# Side-chain preferences at a nanobody interface with a cytoplasmic protein

A valine in a helix near the target's C terminus offered the starting nanobody two things at once: a nonpolar side chain to rest against and a backbone group for a hydrogen bond. The target, identified only as a cytoplasmic protein and possibly one domain of it, surrounded this valine with a largely helical surface rich in leucine and glutamate. All structures and binding outcomes described here were computed, and none was measured.

Target sequence: MLEPENMIKLANMKMPFGKYAGRCLIDLPEEYLLWFDKKGFPKGELGKLLQLCLALKVEGLEEVIRPLKRM

Starting nanobody sequence: EVQLVESGGGLVQPGGSLTLSCAASGFTFSSAVLAWYRQAPGKKRELVAAIYASGGTVYMDSVKGRFTISRDNAKNSVYLQMNSLRAEDTAVYYCARVLITVIITISWGQGTLVTVSS

Residues were numbered sequentially along each chain, not by an antibody scheme. The valine, Val64, met Tyr52 of the binder's CDR2 loop, while the binder's Val58 and Met60 lay against target Glu63. From CDR3, Val98, Ile100 and Ile104 together covered target Met7, Leu52, Ala55, Leu56 and Leu61. Each round made one mutation in the best design so far, called the parent.

## Round 1: Y52S

Set against the parent, Y52S was predicted to be far worse and was dropped. The binder's Tyr52 had contacted target Glu3, Val64 and Leu68 and hydrogen-bonded to the Val64 backbone. The variant could not be placed reliably on the target, plausibly because serine kept a hydroxyl but lacked the ring's reach and surface.

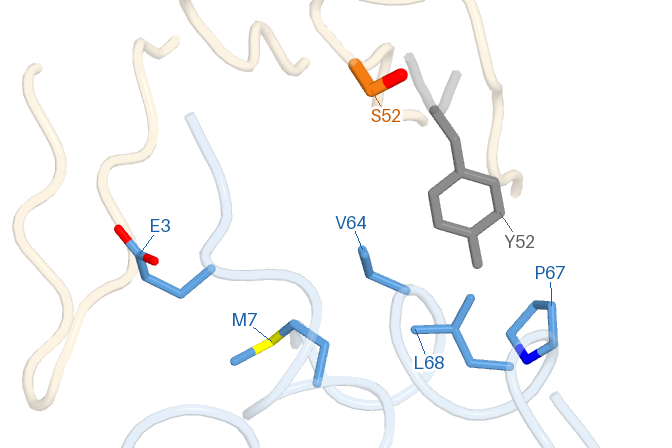
Y52S is shown with the old side chain in gray, the new one in orange, and target Glu3, Met7, Val64, Pro67 and Leu68 in blue. Each close-up shows one of several predicted models, with close polar atoms joined by dashes; only those that persist from model to model count as bonds in the text.

## Round 2: I100Y

With I100Y, the binder was predicted to hold the target far less firmly, so the parent stayed. Ile100 in CDR3 had nestled against target Met7, Leu52 and Leu56, whereas tyrosine gave no dependable binding geometry. This nonpolar patch probably could not accommodate a larger, rigid ring with a polar tip.

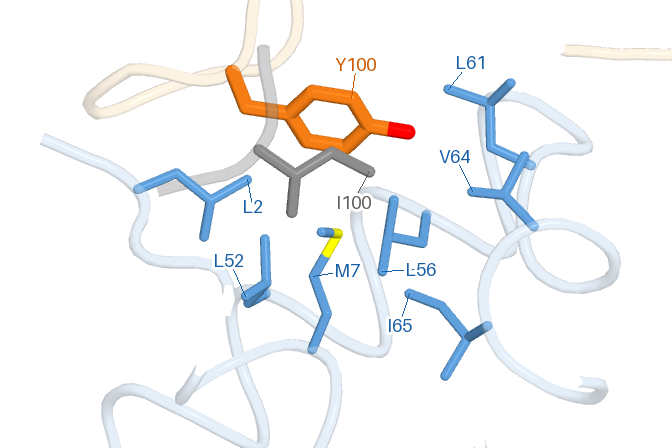
I100Y is shown among target residues including Met7, Leu52 and Leu56.

## Round 3: I103T

I103T likely made the nanobody a tighter binder, according to the prediction, and was carried forward. This CDR3 position only grazed target Leu52 before and after, so the contacts did not explain the gain.

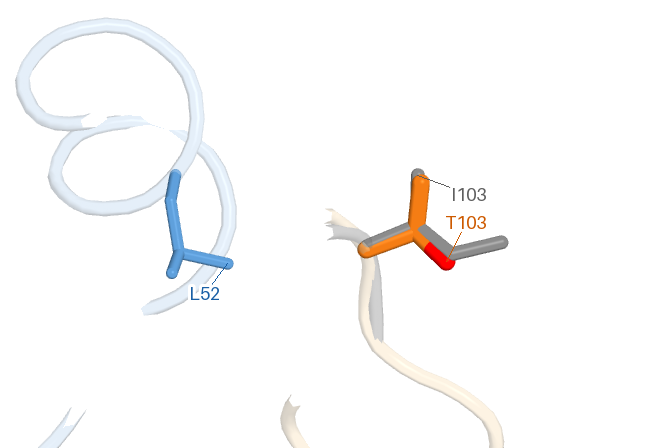
I103T is shown beside target Leu52.

## Round 4: V33R

V33R, compared with the parent, gave far weaker predicted binding and was discarded. Val33 in CDR1 had only brushed target Glu3 and Met7, yet arginine left no trustworthy model of the complex. Its long, charged side chain may have lacked room, despite the opposite charge on Glu3.

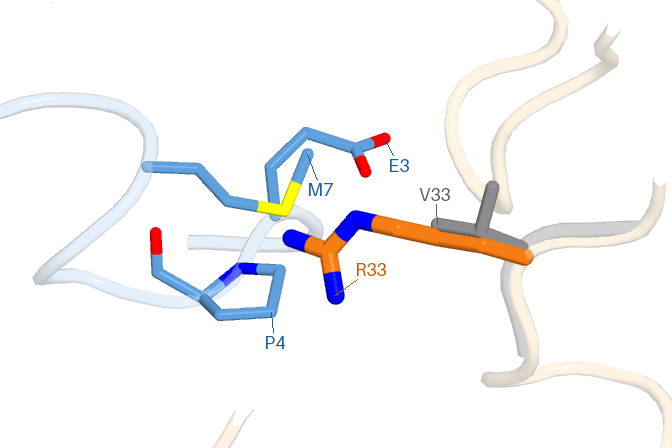
V33R is laid onto the parent's pose, near target Glu3, Pro4 and Met7.

## Round 5: I104L

Against the parent, I104L was computed to be far better and was kept. In CDR3, Ile104 had touched target Leu52, Ala55 and Leu56; leucine gave up Leu52 and reached Glu59 and Leu61. The binder's framework Tyr37 also gained contact with target Leu61 and a hydrogen bond to the Glu59 backbone, and binder Ile106 met Glu59, although binder Ser54 lost its backbone hydrogen bond to target Glu3. Leucine branches one carbon farther from the backbone than isoleucine, and that shape may have let this whole face settle closer.

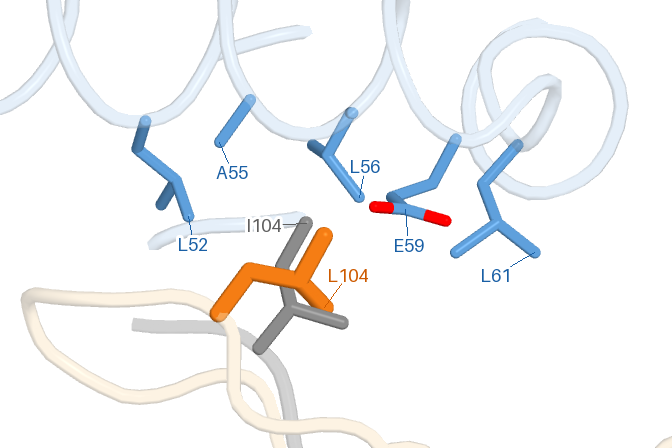
I104L is shown with target Leu52, Ala55, Leu56, Glu59 and Leu61.

## Round 6: V33L

With V33L, the modelled binder held the target more firmly, and this variant became the parent. Val33 had no consistent target contact at this stage, whereas leucine reached target Val64. A modest nonpolar extension apparently filled a space for which arginine had been too long or too polar.

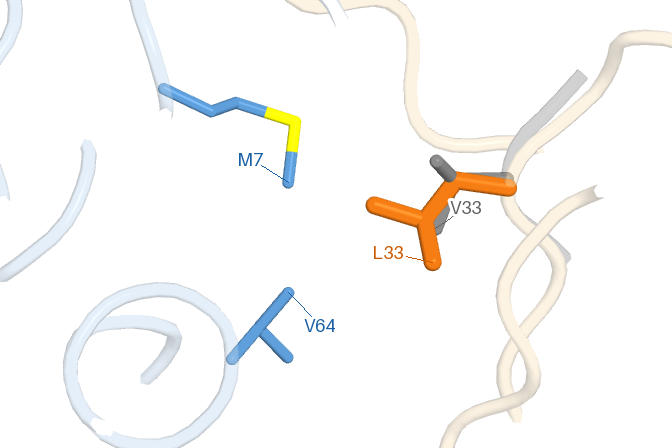
V33L is shown with target Met7 and Val64.

## Round 7: Y52L

Y52L was predicted to make a looser binder than the parent and was set aside. Leucine still touched target Glu3 and Val64 but lost Met7, Leu68 and the hydrogen bond to the Val64 backbone. Nearby, binder Val58 gained target Val64, while binder Met60 left target Glu63. Nonpolar bulk alone seemed unable to replace a ring tipped with a hydroxyl.

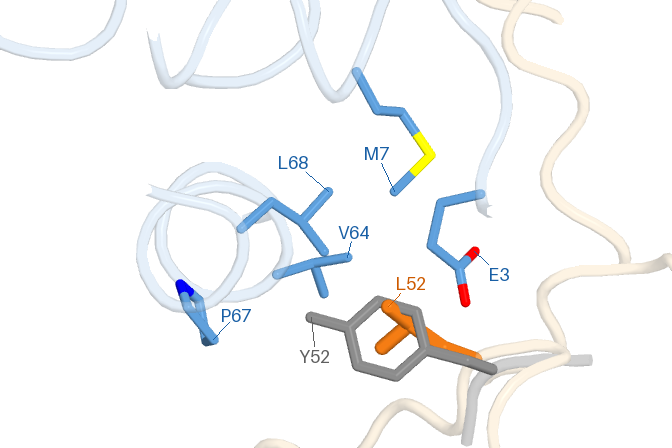
Y52L is shown with target Glu3, Met7, Val64, Pro67 and Leu68.

## Round 8: V98W

V98W, relative to the parent, was far weaker in the prediction and was not retained. Val98 in CDR3 had rested on target Leu61, and tryptophan reached Val64 as well. However, binder Leu33 shifted from Val64 to target Pro4 and Met7, binder Tyr37 lost its hydrogen bond to target Glu59, and binder Leu47 lost its contact with Leu61. The large indole probably displaced its neighbours, at a cost that a new backbone hydrogen bond from binder Ala53 to target Glu3 did not repay.

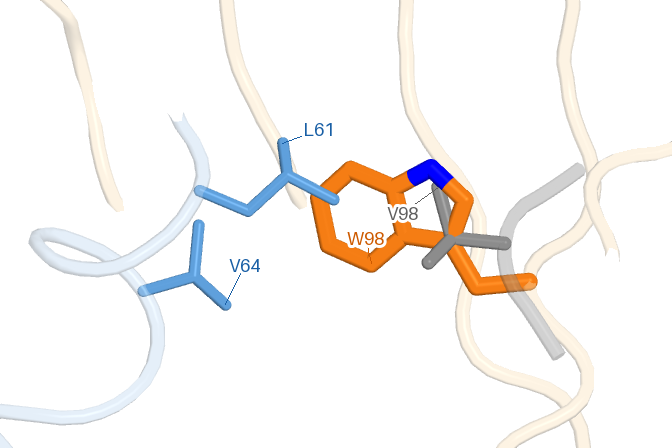
V98W is shown with target Leu61 and Val64.

## Round 9: S31Y

S31Y was computed to be about equivalent to the parent, which stayed in place. Ser31 in CDR1 had scarcely reached target Met1, whereas tyrosine lay against it. Chain ends are often mobile, which may explain why this added contact was worth little.

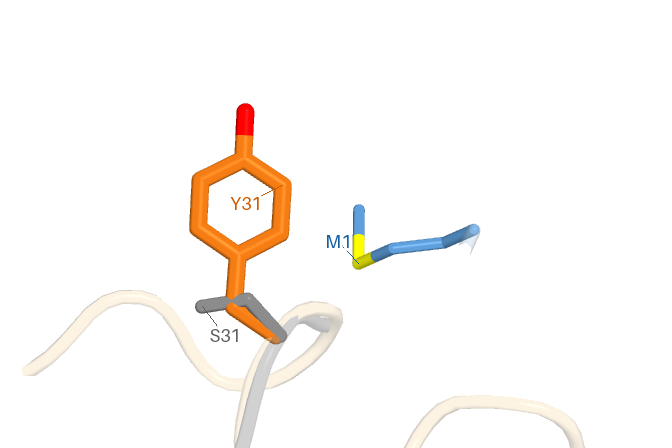
S31Y is shown beside target Met1.

## Round 10: L104I

With the reversion L104I, the binder was predicted to hold the target less firmly, so leucine was retained. Isoleucine regained target Leu52 but lost Glu59. The hydrogen bond from binder Tyr37 to Glu59 disappeared, as did the contacts of binder Leu47 and Val58 with target Leu61 and Glu63, respectively. This supported the inference that branching at position 104 influenced how the framework sat.

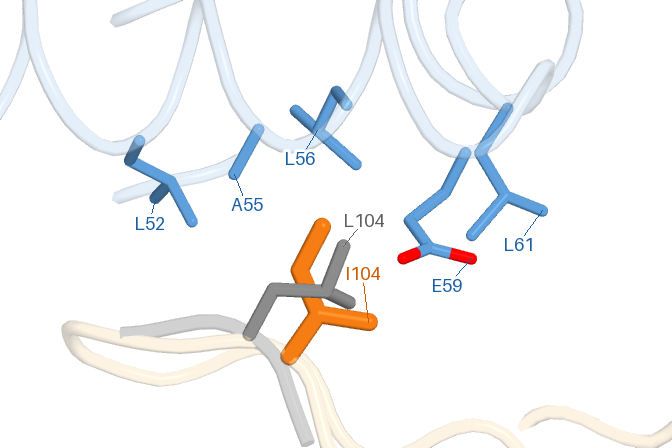
L104I is shown with target Leu52, Ala55, Leu56, Glu59 and Leu61.

## Round 11: T101S

T101S left the modelled binder neither clearly tighter nor looser and was not adopted. Both residues at this CDR3 position hydrogen-bonded to target Asn6 through their backbone, so threonine's methyl group appeared dispensable. A new contact between binder Ser54 and target Leu2 brought no evident benefit.

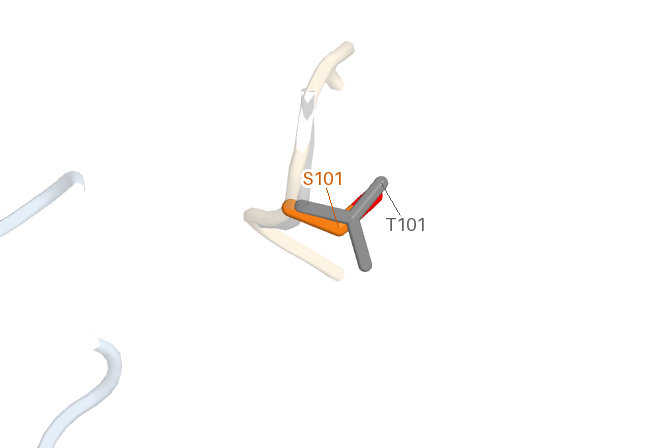
T101S is shown with no target residue close enough to be drawn.

## Round 12: V102T

V102T and the parent were about equivalent in predicted binding, and valine stayed. Like valine, the similarly shaped but more polar threonine only skimmed target Asn6, Lys48 and Leu52 from CDR3. Binder Tyr52 lost its contact with target Glu3 without apparent cost.

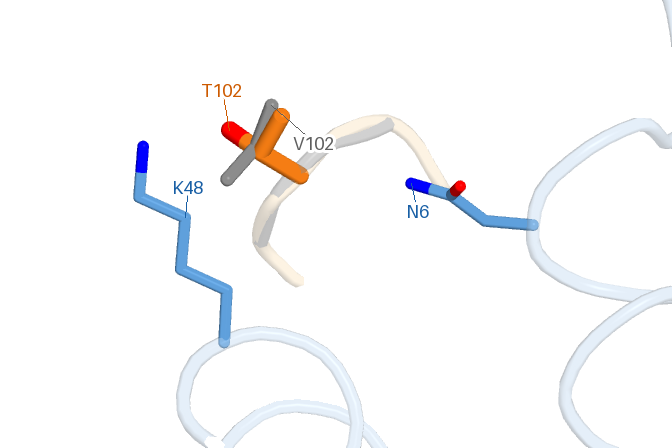
V102T is shown with target Asn6 and Lys48.

## Round 13: Y52R

Judged against the parent, Y52R was predicted to be worse and was dropped. Arginine formed a salt bridge with target Glu3 and kept both the contact and the hydrogen bond with Val64, but lost Met7 and Leu68. Again binder Val58 gained Val64 and binder Met60 left target Glu63. The charge pair apparently could not make up for the ring's nonpolar coverage.

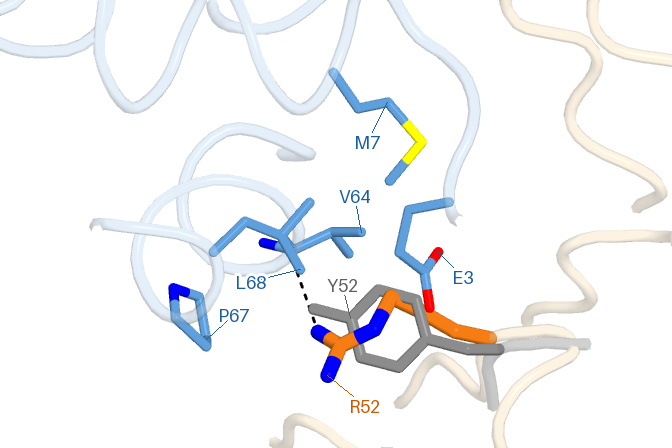
Y52R is shown with target Glu3, Met7, Val64, Pro67 and Leu68.

## Round 14: S30Q

With S30Q, the binder was expected to hold the target about as firmly, and the parent was kept. Ser30 in CDR1 had made glancing contact with target Met1, and glutamine found no lasting partner, consistent with a position at the rim of the interface.

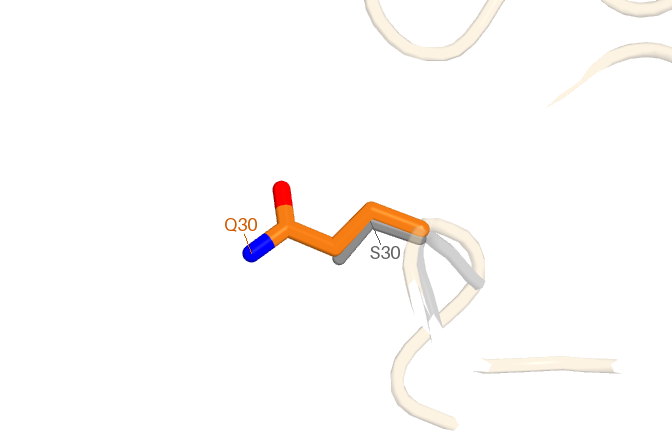
S30Q is shown with no target residue near enough to appear.

## Round 15: Y52H

Y52H made a looser binder than the parent in the prediction, so tyrosine stayed. Histidine preserved the contact and hydrogen bond with target Val64 but lost Glu3, Met7 and Leu68, and binder Val58 and Met60 changed contacts as they had with arginine. The smaller, more polar ring suggested that the hydrogen bond was insufficient without tyrosine's breadth.

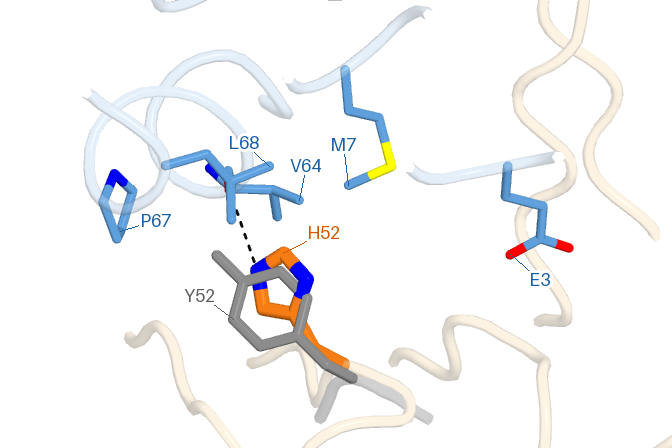
Y52H is shown with target Glu3, Met7, Val64, Pro67 and Leu68.

## Round 16: V102E

V102E, compared with the parent, gave equivalent computed binding and was not carried forward. Glutamate replaced valine's marginal contacts with a salt bridge to target Lys48. Exposed charge pairs compete with water, which may be why this one added little.

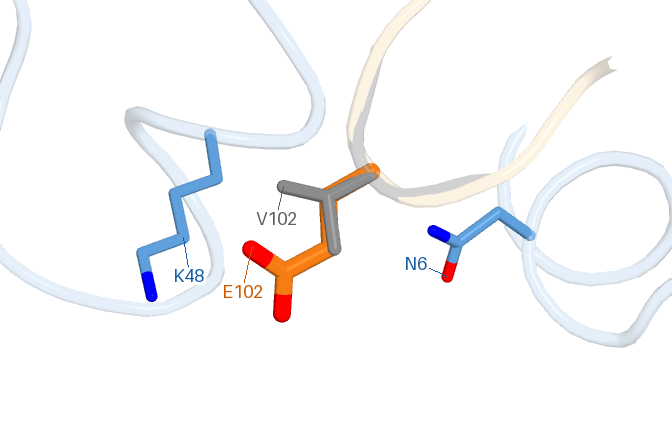
V102E is shown with target Asn6 and Lys48.

## Round 17: V102W

Against the parent, V102W was predicted to be about equal and was set aside. Where valine had hardly met the target, tryptophan spread over its Asn6, Glu45, Lys48 and Leu49. This mostly polar edge seemed to have room for a large ring but to offer little in return.

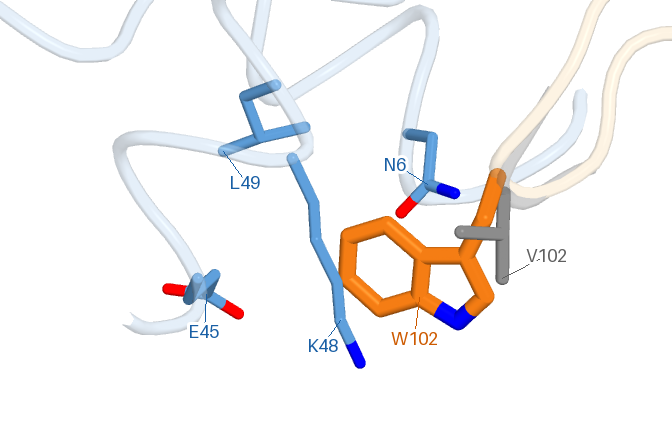
V102W is shown with target Asn6, Glu45, Lys48 and Leu49.

## Round 18: T101G

With T101G, the modelled binder held the target about as firmly, leaving the parent unchanged. The backbone hydrogen bond to target Asn6 survived removal of the side chain, suggesting, as serine had, that this position contributed through its main chain.

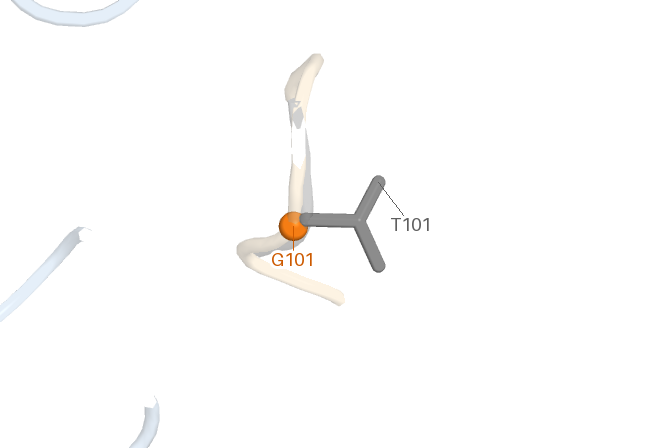
T101G is shown with no target residue within drawing distance.

## Round 19: V102Q

V102Q was predicted to make the binder neither appreciably tighter nor looser and was not kept. Glutamine, like valine, only brushed target Asn6, Lys48 and Leu52, in keeping with a position that appeared indifferent to size and charge.

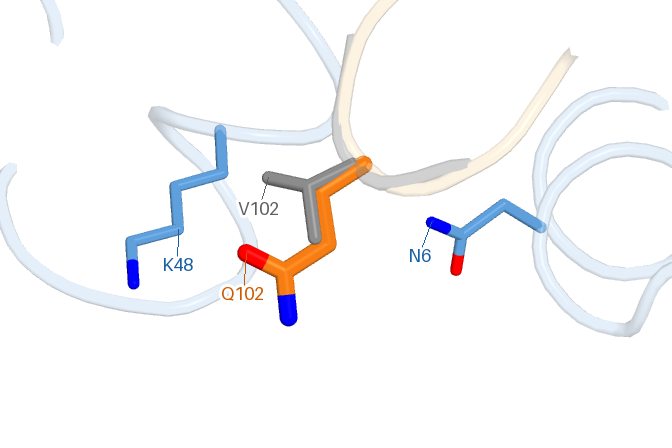
V102Q is shown with target Asn6 and Lys48.

## The design carrying V33L, I103T and I104L

The best design of the series was the parent established in round 6, which combined V33L, I103T and I104L. It was predicted to bind far better than the starting nanobody, and its interface was modelled with confidence.

Final sequence: EVQLVESGGGLVQPGGSLTLSCAASGFTFSSALLAWYRQAPGKKRELVAAIYASGGTVYMDSVKGRFTISRDNAKNSVYLQMNSLRAEDTAVYYCARVLITVTLTISWGQGTLVTVSS

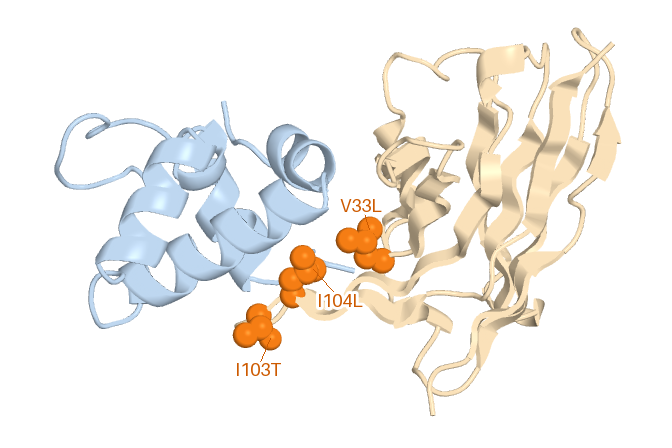
The whole final complex is shown with the target in pale blue, the binder in pale orange and the side chains that differ from the start as orange spheres.

## What the predictions favored

The predictions favored closely fitted nonpolar side chains on the target's helices, supported by hydrogen bonds to its backbone. At binder position 52 they preferred tyrosine, which spanned target Glu3, Met7, Val64 and Leu68, over serine, leucine, arginine and histidine. Leucine was preferred at binder position 33, against target Val64, and at 104, where it accompanied the hydrogen bond from binder Tyr37 to target Glu59. Binder Val98 and Ile100 covered the target's leucine-rich patch and fared far better than the single aromatic replacement tried for each. Threonine was favored over isoleucine at binder position 103, for reasons the contacts did not reveal.

Binder positions 30, 31, 101 and 102 tolerated every mutation tried, but extra contacts there earned no predicted advantage. The changes to avoid in the binder were replacing Tyr52, placing arginine at 33, returning to isoleucine at 104, and introducing a large aromatic ring at 98 or 100.